# Editing a minibinder against a Chlamydia lipoyl-binding domain

The target is the lipoyl-binding domain of the glycine cleavage system H-like protein from Chlamydia pneumoniae.

Target sequence: VVRLGLTEKMQKNLGAILHVDLPSVGSLCKEGEVLVILESSKSAIEVLSPVSGEVIDINLDLVDNPQKINEAPEGEGWLAVVR

Starting binder: PESKFIDSVRVLVPKEDLLDYFEELSDELTDEEMEENLEDVMFEYFDENGIDARTNERRAKVIYHFFKHVLKEWRAQR

Here is the predicted structure of the unmutated complex.
């Protein structure tokens, strides 16, 4: 069971995150395929999963607070938990 | 749970490319026509740039919101 988030370096490169599209709980993700889709100040981006497994939790706080991805990508800005 | 960090992304649409696209379209369409037909404008962009969004609803939804945001910005600057 792993909790997935962006690195500090990655969030800095992406710019300010304005919107996040999270996967559904219960869905399956595959390594190298899309986990979340972001809108930033610079681009529309797909974030690729580093693991394969079942999504068992998502950070719903990001729906109203996408900037937490920038503020604490390795903490409160976590994206999903995969089993 | 153990933390694992993501450092692999795929850029779908850079904002600067989209601003250039709207500027090019302005020779053919008014601002209002672009806004009224934004879904068609988006799908034409996808076809020209090889982005498969016709069968990928998650991708299409986010990119549409991005197009809408960038169009608003582009209109405000001209």
């Amino acid at each position: 069971v792993v909790r997935l988030g962006l690195t500090e370096k990655m969030q800095k490169n992406l710019g300010a995150i304005l919107h996040v599209d999270l996967p559904s709980v219960g869905s399956l993700c595959k390594e190298g395929e899309v986990l979340v889709i972001l809108e930033s100040s610079k681009s529309a981006i797909e974030v690729l999963s580093p693991v394969s497994g079942e999504v068992i939790d998502i950070n719903l706080d990001l729906v109203d607070n996408p900037q937490k991805i920038n503020e604490a990508p390795e903490g409160e800005g976590w994206l999903a938990v995969v089993r | 749970p153990e933390s694992k960090f993501i450092d692999s992304v795929r850029v779908l649409v850079p904002k600067e490319d989209l601003l250039d696209y709207f500027e090019e379209l302005s020779d053919e369409l008014t601002d209002e026509e672009m806004e009224e037909n934004l879904e068609d404008v988006m799908f034409e962009y996808f076809d020209e740039n090889g982005i498969d969004a016709r069968t990928n609803e998650r991708r299409a939804k986010v990119i549409y919101h991005f197009f809408k945001h960038v169009l608003k910005e582009w209109r405000a600057q001209r």

Every structure and change in binding described here is computed rather than measured.

## P1→W + H65→R

The binder's first residue, P1, rests against target V1, while H65, in its third helix, only grazes target E39. With tryptophan and arginine in their places, predicted binding is slightly improved, and this variant becomes the baseline.

W1 reaches target R3 as well as V1. R65 lies against target H19 and forms a salt bridge with E39. Arginine is longer and more reliably charged than histidine, which probably suits that glutamate, though either edit could account for the gain.

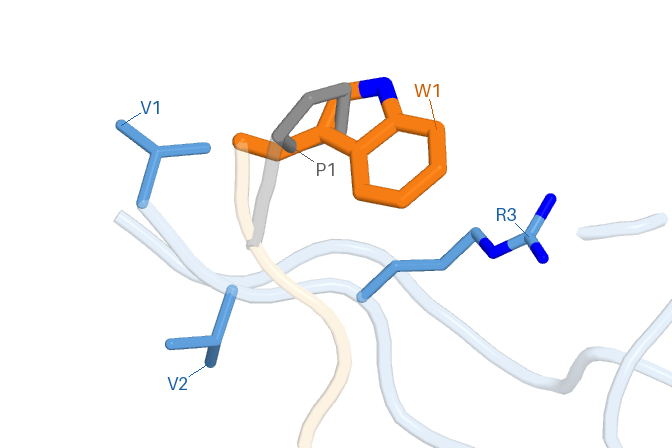
P1→W beside target V1, V2 and R3, with the old side chain gray, the new one orange and target residues blue. These views use one predicted model apiece and draw its polar contacts as dashes; some don't hold up in repeat predictions, and the text doesn't count them.

## S8→Q + V9→Q

In the binder's second strand, S8 makes a backbone hydrogen bond with target L48, and V9 nestles among target M10, I45 and V47. Making both glutamine leaves predicted binding essentially unchanged, so the baseline stays.

Q8 keeps the backbone bond and adds packing against target L48, while Q9 loses target V47. The gain and loss may offset each other.

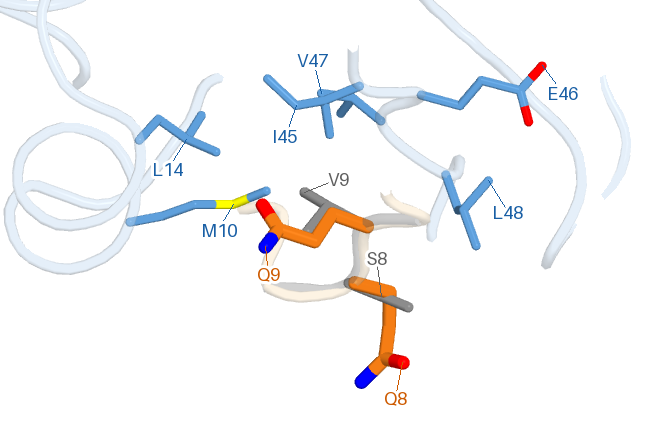
S8→Q + V9→Q near target M10, I45, V47 and L48.

## S8→Q + V9→Q + D27→E

The same strand edits now come with one at D27, a first-helix residue with no lasting target contact. Predicted affinity holds about level, and none is kept.

The glutamines make the same contacts as before, and E27 finds no steady partner. Preserving a charge outside the interface probably changes little.

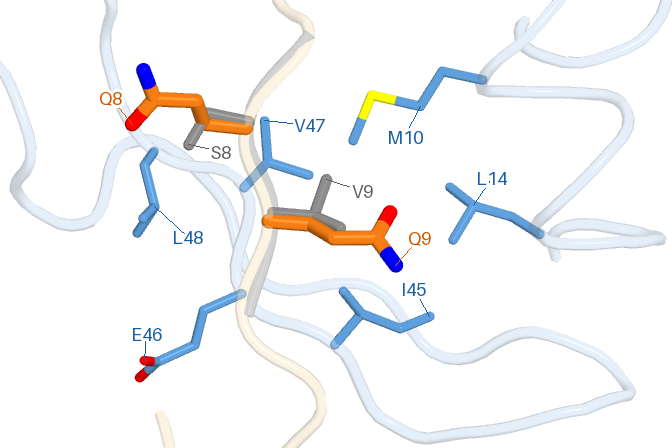
The S8→Q + V9→Q portion of this variant, with target M10, I45, V47 and L48.

## K4→E + L12→M + R59→K

K4, in the binder's first strand, pairs with the backbone of target R3 and G5 and touches L4, P50 and V51. Binder L12 lies along target A44 and E46, and binder R59 forms a salt bridge with that same glutamate. The modelled interface is about as good after these edits, and the baseline stands.

E4 loses target V51 but keeps its backbone bonds, which may explain why reversing the charge is tolerated. M12 adds target I45, and K59 retains the bridge while reaching target I37, without net benefit.

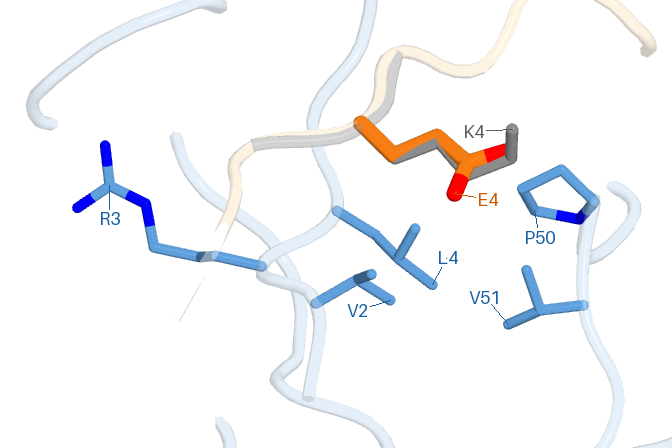
K4→E among target V2, R3, L4, P50 and V51.

## F66→S + H69→M

On the binder's third helix, F66 covers target E39, K42, S43 and A44, and H69 leans on target L18. The variant with serine and methionine is expected to be a much weaker binder and is dropped.

M69 still meets target L18, but S66 hardly reaches target E39 and A44. Losing the broad ring is the likelier cause, although the edits are not tested separately.

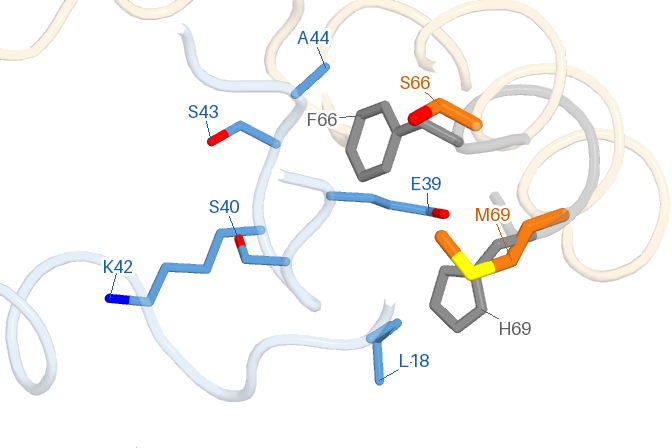
F66→S + H69→M facing target L18, E39, K42, S43 and A44.

## S3→T + R58→W

Binder S3 only brushes target R3. R58, in the third helix, forms a salt bridge with target D21 and hydrogen-bonds to the backbone of D21 and L35. Predicted affinity falls sharply with these edits, so neither is kept.

T3 remains marginal. W58 touches target D21, L22, V34, V36 and I37 but makes none of arginine's polar bonds, and binder K61 also loses its bridge to D21. Extra hydrophobic contact apparently cannot replace this charged network.

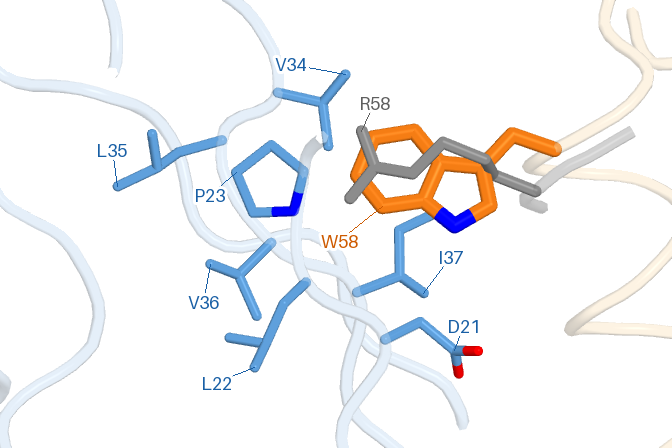
R58→W beside target D21, L22 and V34 through I37.

## F5→N

F5, in the binder's first strand, contacts target T7 and E74. Asparagine makes little difference to predicted binding, and the baseline keeps phenylalanine.

N5 holds on to target T7 and loses E74, suggesting that this ring contributes little.

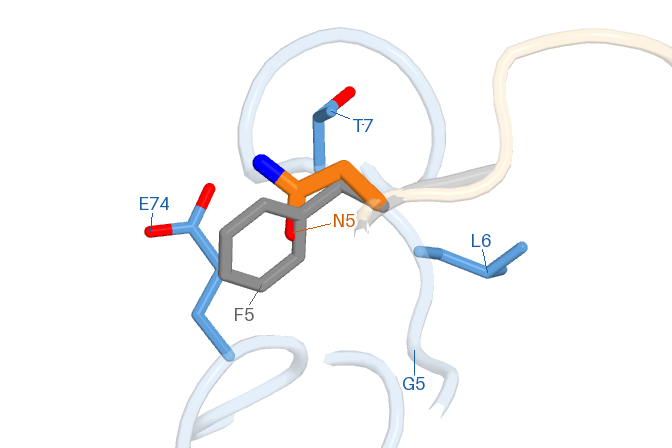
F5→N next to target G5, L6, T7 and E74.

## S3→Q

First-strand S3, which skims target R3, becomes glutamine. This edit is predicted to boost binding slightly and joins the baseline.

Q3 hydrogen-bonds to both the backbone and the side chain of target R3. Its longer reach and amide tip probably span a gap that serine and threonine cannot.

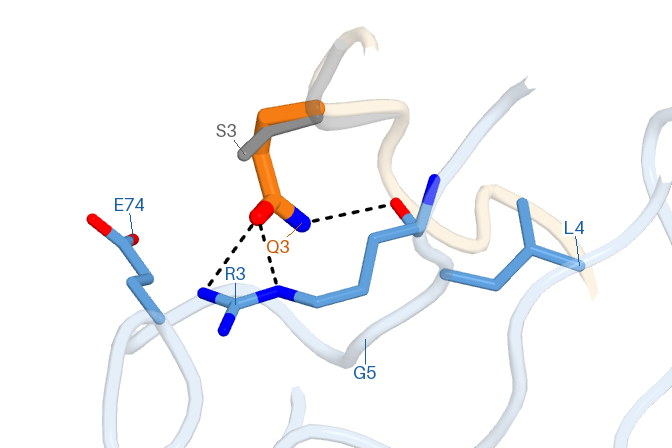
S3→Q with target R3, L4, G5 and E74.

## K4→I

Binder K4 now touches target V2, L4, P50 and V51, alongside its backbone bonds. With isoleucine, predicted affinity scarcely moves, and the edit is set aside.

I4 loses target V51 but preserves the pairing with target R3 and G5. As with glutamate, the backbone seems to matter more than the side chain.

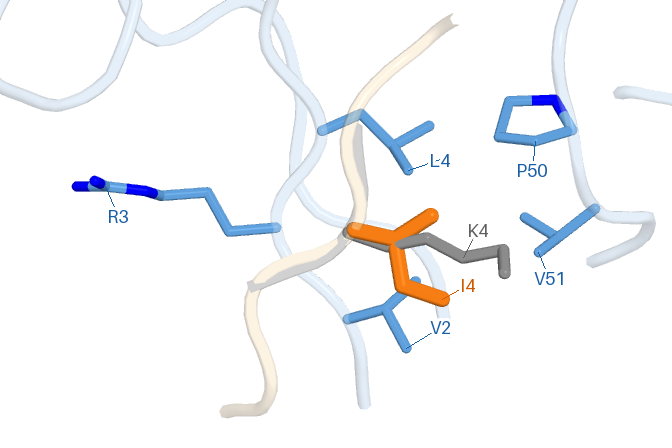
K4→I among target V2, R3, L4, P50 and V51.

## K15→E + R58→W

K15, in the binder's first helix, rests on target K42 and bonds to its backbone, while R58 grips target D21 and the backbone of L35. The modelled interface deteriorates badly when both are replaced, so the baseline stays.

E15 preserves the contacts with target K42. W58 again trades polar bonds for packing, here with target D21, V34, V36 and I37. Two large losses sharing this edit point to R58→W, though it never appears alone.

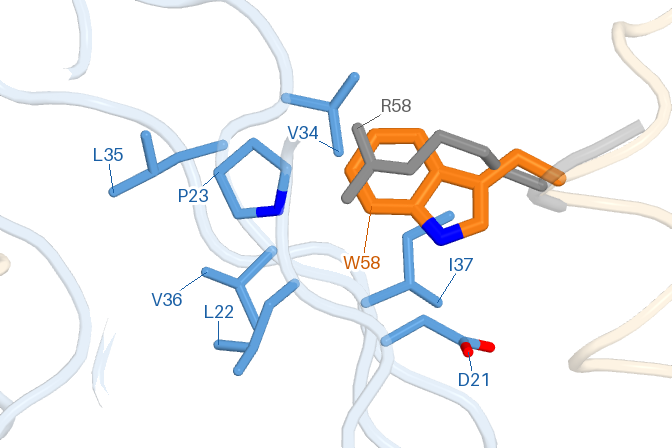
R58→W against target D21 and V34 through I37.

## W1→P + S8→A + F66→H

Binder W1 contacts target V1 and R3, S8 pairs with target L48, and F66 spans target E39 and K42 through A44. Together these edits leave predicted binding about the same, and none carries forward.

P1 and A8 retain their predecessors' contacts, and H66 loses only target K42. Compared with serine, histidine's flat ring plausibly preserves enough coverage.

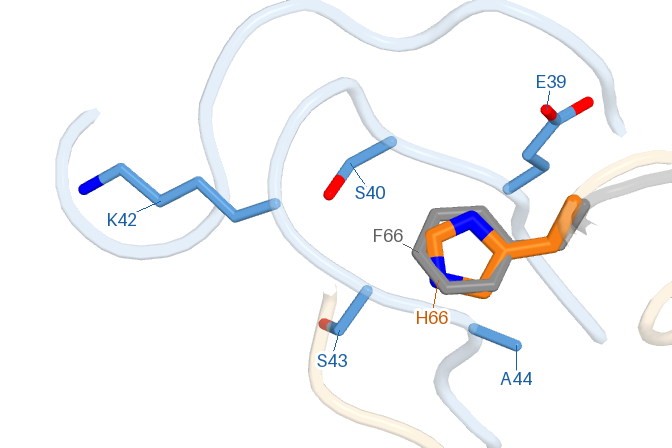
F66→H over target E39, S40, K42, S43 and A44.

## P14→T + K61→R + H69→R

Binder P14 sits at the fringe of target K42 and S43, K61 forms a salt bridge with target D21, and H69 touches target L18. Predicted affinity rises, and all three edits enter the baseline.

T14 stays peripheral and R61 keeps the bridge. R69 retains target L18 while adding a salt bridge to E39 and a hydrogen bond to the backbone of S40. Those bonds offer a plausible explanation, but no variant isolates their contribution.

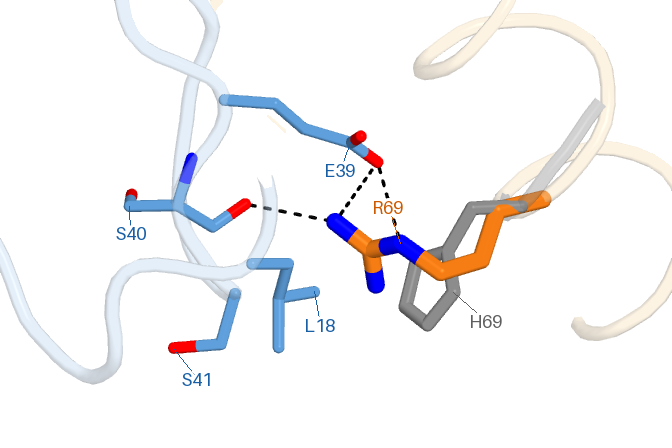
H69→R beside target L18, E39, S40 and S41.

## W1→Q + F5→I + V13→Q

Binder W1 lies against target V1 and R3, F5 meets target T7 and E74, and V13 bonds to the backbone of target A44. This combination is predicted to diminish binding and is discarded.

Q1 exchanges target V1 for V81, I5 loses target E74, and Q13 keeps its backbone bond. Binder Q3 also gives up its hydrogen bonds to target R3 for one to E74. That rearrangement may matter, but the cost cannot be assigned to one edit.

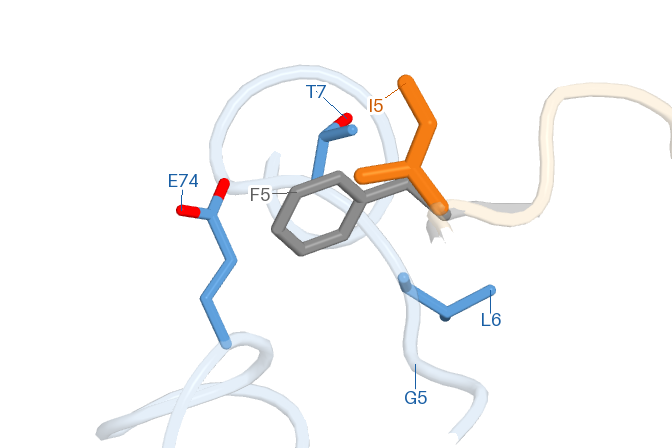
F5→I near target G5, L6, T7 and E74.

## Q3→S + D7→E + R65→H

Binder Q3 hydrogen-bonds to target R3, loop residue D7 grazes target M10 and P50, and R65 engages target H19 and E39. With these edits, predicted binding is reduced, and the baseline holds.

S3 loses the hydrogen bonds, and E7 stays marginal. H65 leaves target H19 and makes a hydrogen bond to E39 in place of the salt bridge. Undoing the earlier polar gains probably explains the decline.

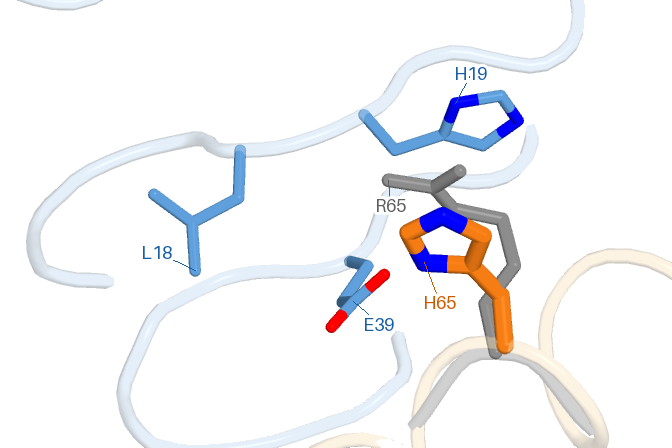
R65→H with target L18, H19 and E39.

## E2→R + K4→I + R65→H

Binder E2 pairs with the backbone of target V1 and R3, K4 with that of target R3 and G5, and R65 bridges to target E39. The resulting variant is expected to be a weaker binder and is not adopted.

R2 and I4 maintain the backbone pairing, but H65 scarcely reaches target E39. Since K4→I is neutral alone, the missing bridge is a reasonable suspect, though the charge reversal at binder position 2 could contribute.

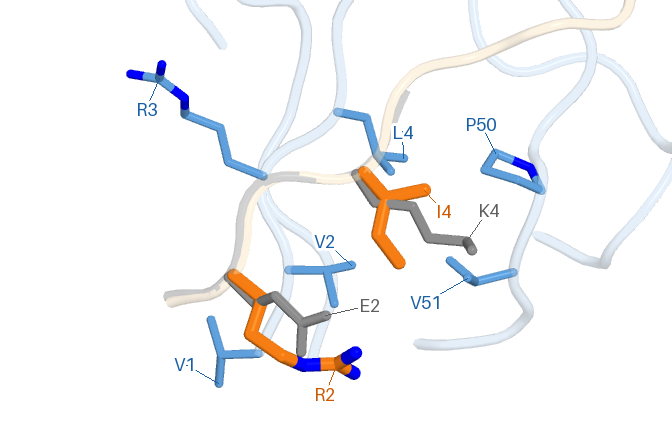
E2→R + K4→I along target V1 through L4, P50 and V51.

## R10→Y

In the binder's second strand, R10 makes a backbone bond and a salt bridge with target E46 and touches L48. Tyrosine leaves predicted affinity roughly where it is, so arginine stays.

Y10 keeps the backbone bond and packing with target E46, but loses the bridge and L48. This bridge seems dispensable, perhaps because binder R59 also pairs with that glutamate.

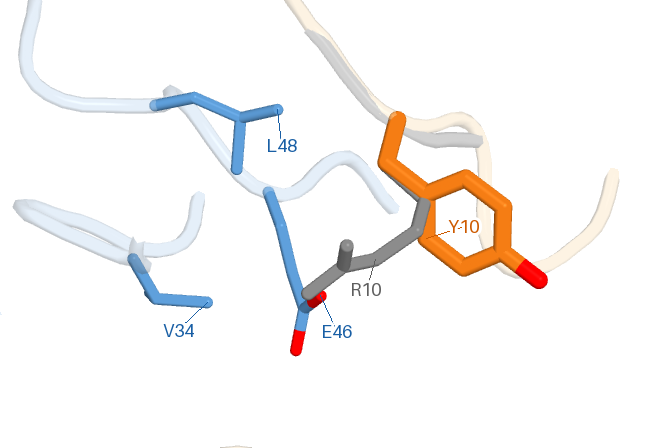
R10→Y beside target V34, E46 and L48.

## The final design

The best design carries P1→W + S3→Q + P14→T + K61→R + H65→R + H69→R. It is expected to be a much stronger binder than the start, and its interface is modelled with confidence.

Final sequence: WEQKFIDSVRVLVTKEDLLDYFEELSDELTDEEMEENLEDVMFEYFDENGIDARTNERRARVIYRFFKRVLKEWRAQR

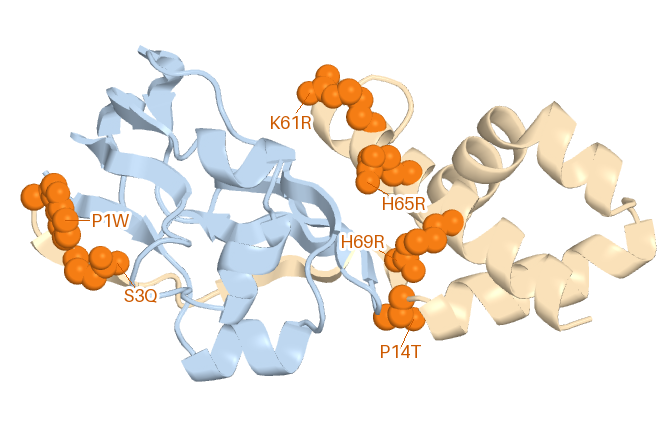
The final complex, with the target pale blue, the binder pale orange and side chains that differ from the start as orange spheres.

## What this target wants

The predictions favor two binder strands that pair with the target backbone, along V1 to G5 and A44 to L48. Side chains at binder positions 4, 5, 8, 9, 10 and 12 tolerate some change, while position 3 benefits slightly from a glutamine that reaches target R3.

The binder's third helix appears more selective. The predictions favor arginines at 58 and 61 facing target D21 and at 65 and 69 facing target E39, although their individual shares are unresolved. They also favor a ring at binder position 66, phenylalanine or histidine, over target E39, S43 and A44.

The edits to avoid are those that accompany predicted losses: tryptophan at 58, serine at 66, a return to histidine at 65, and the combination W1→Q + F5→I + V13→Q.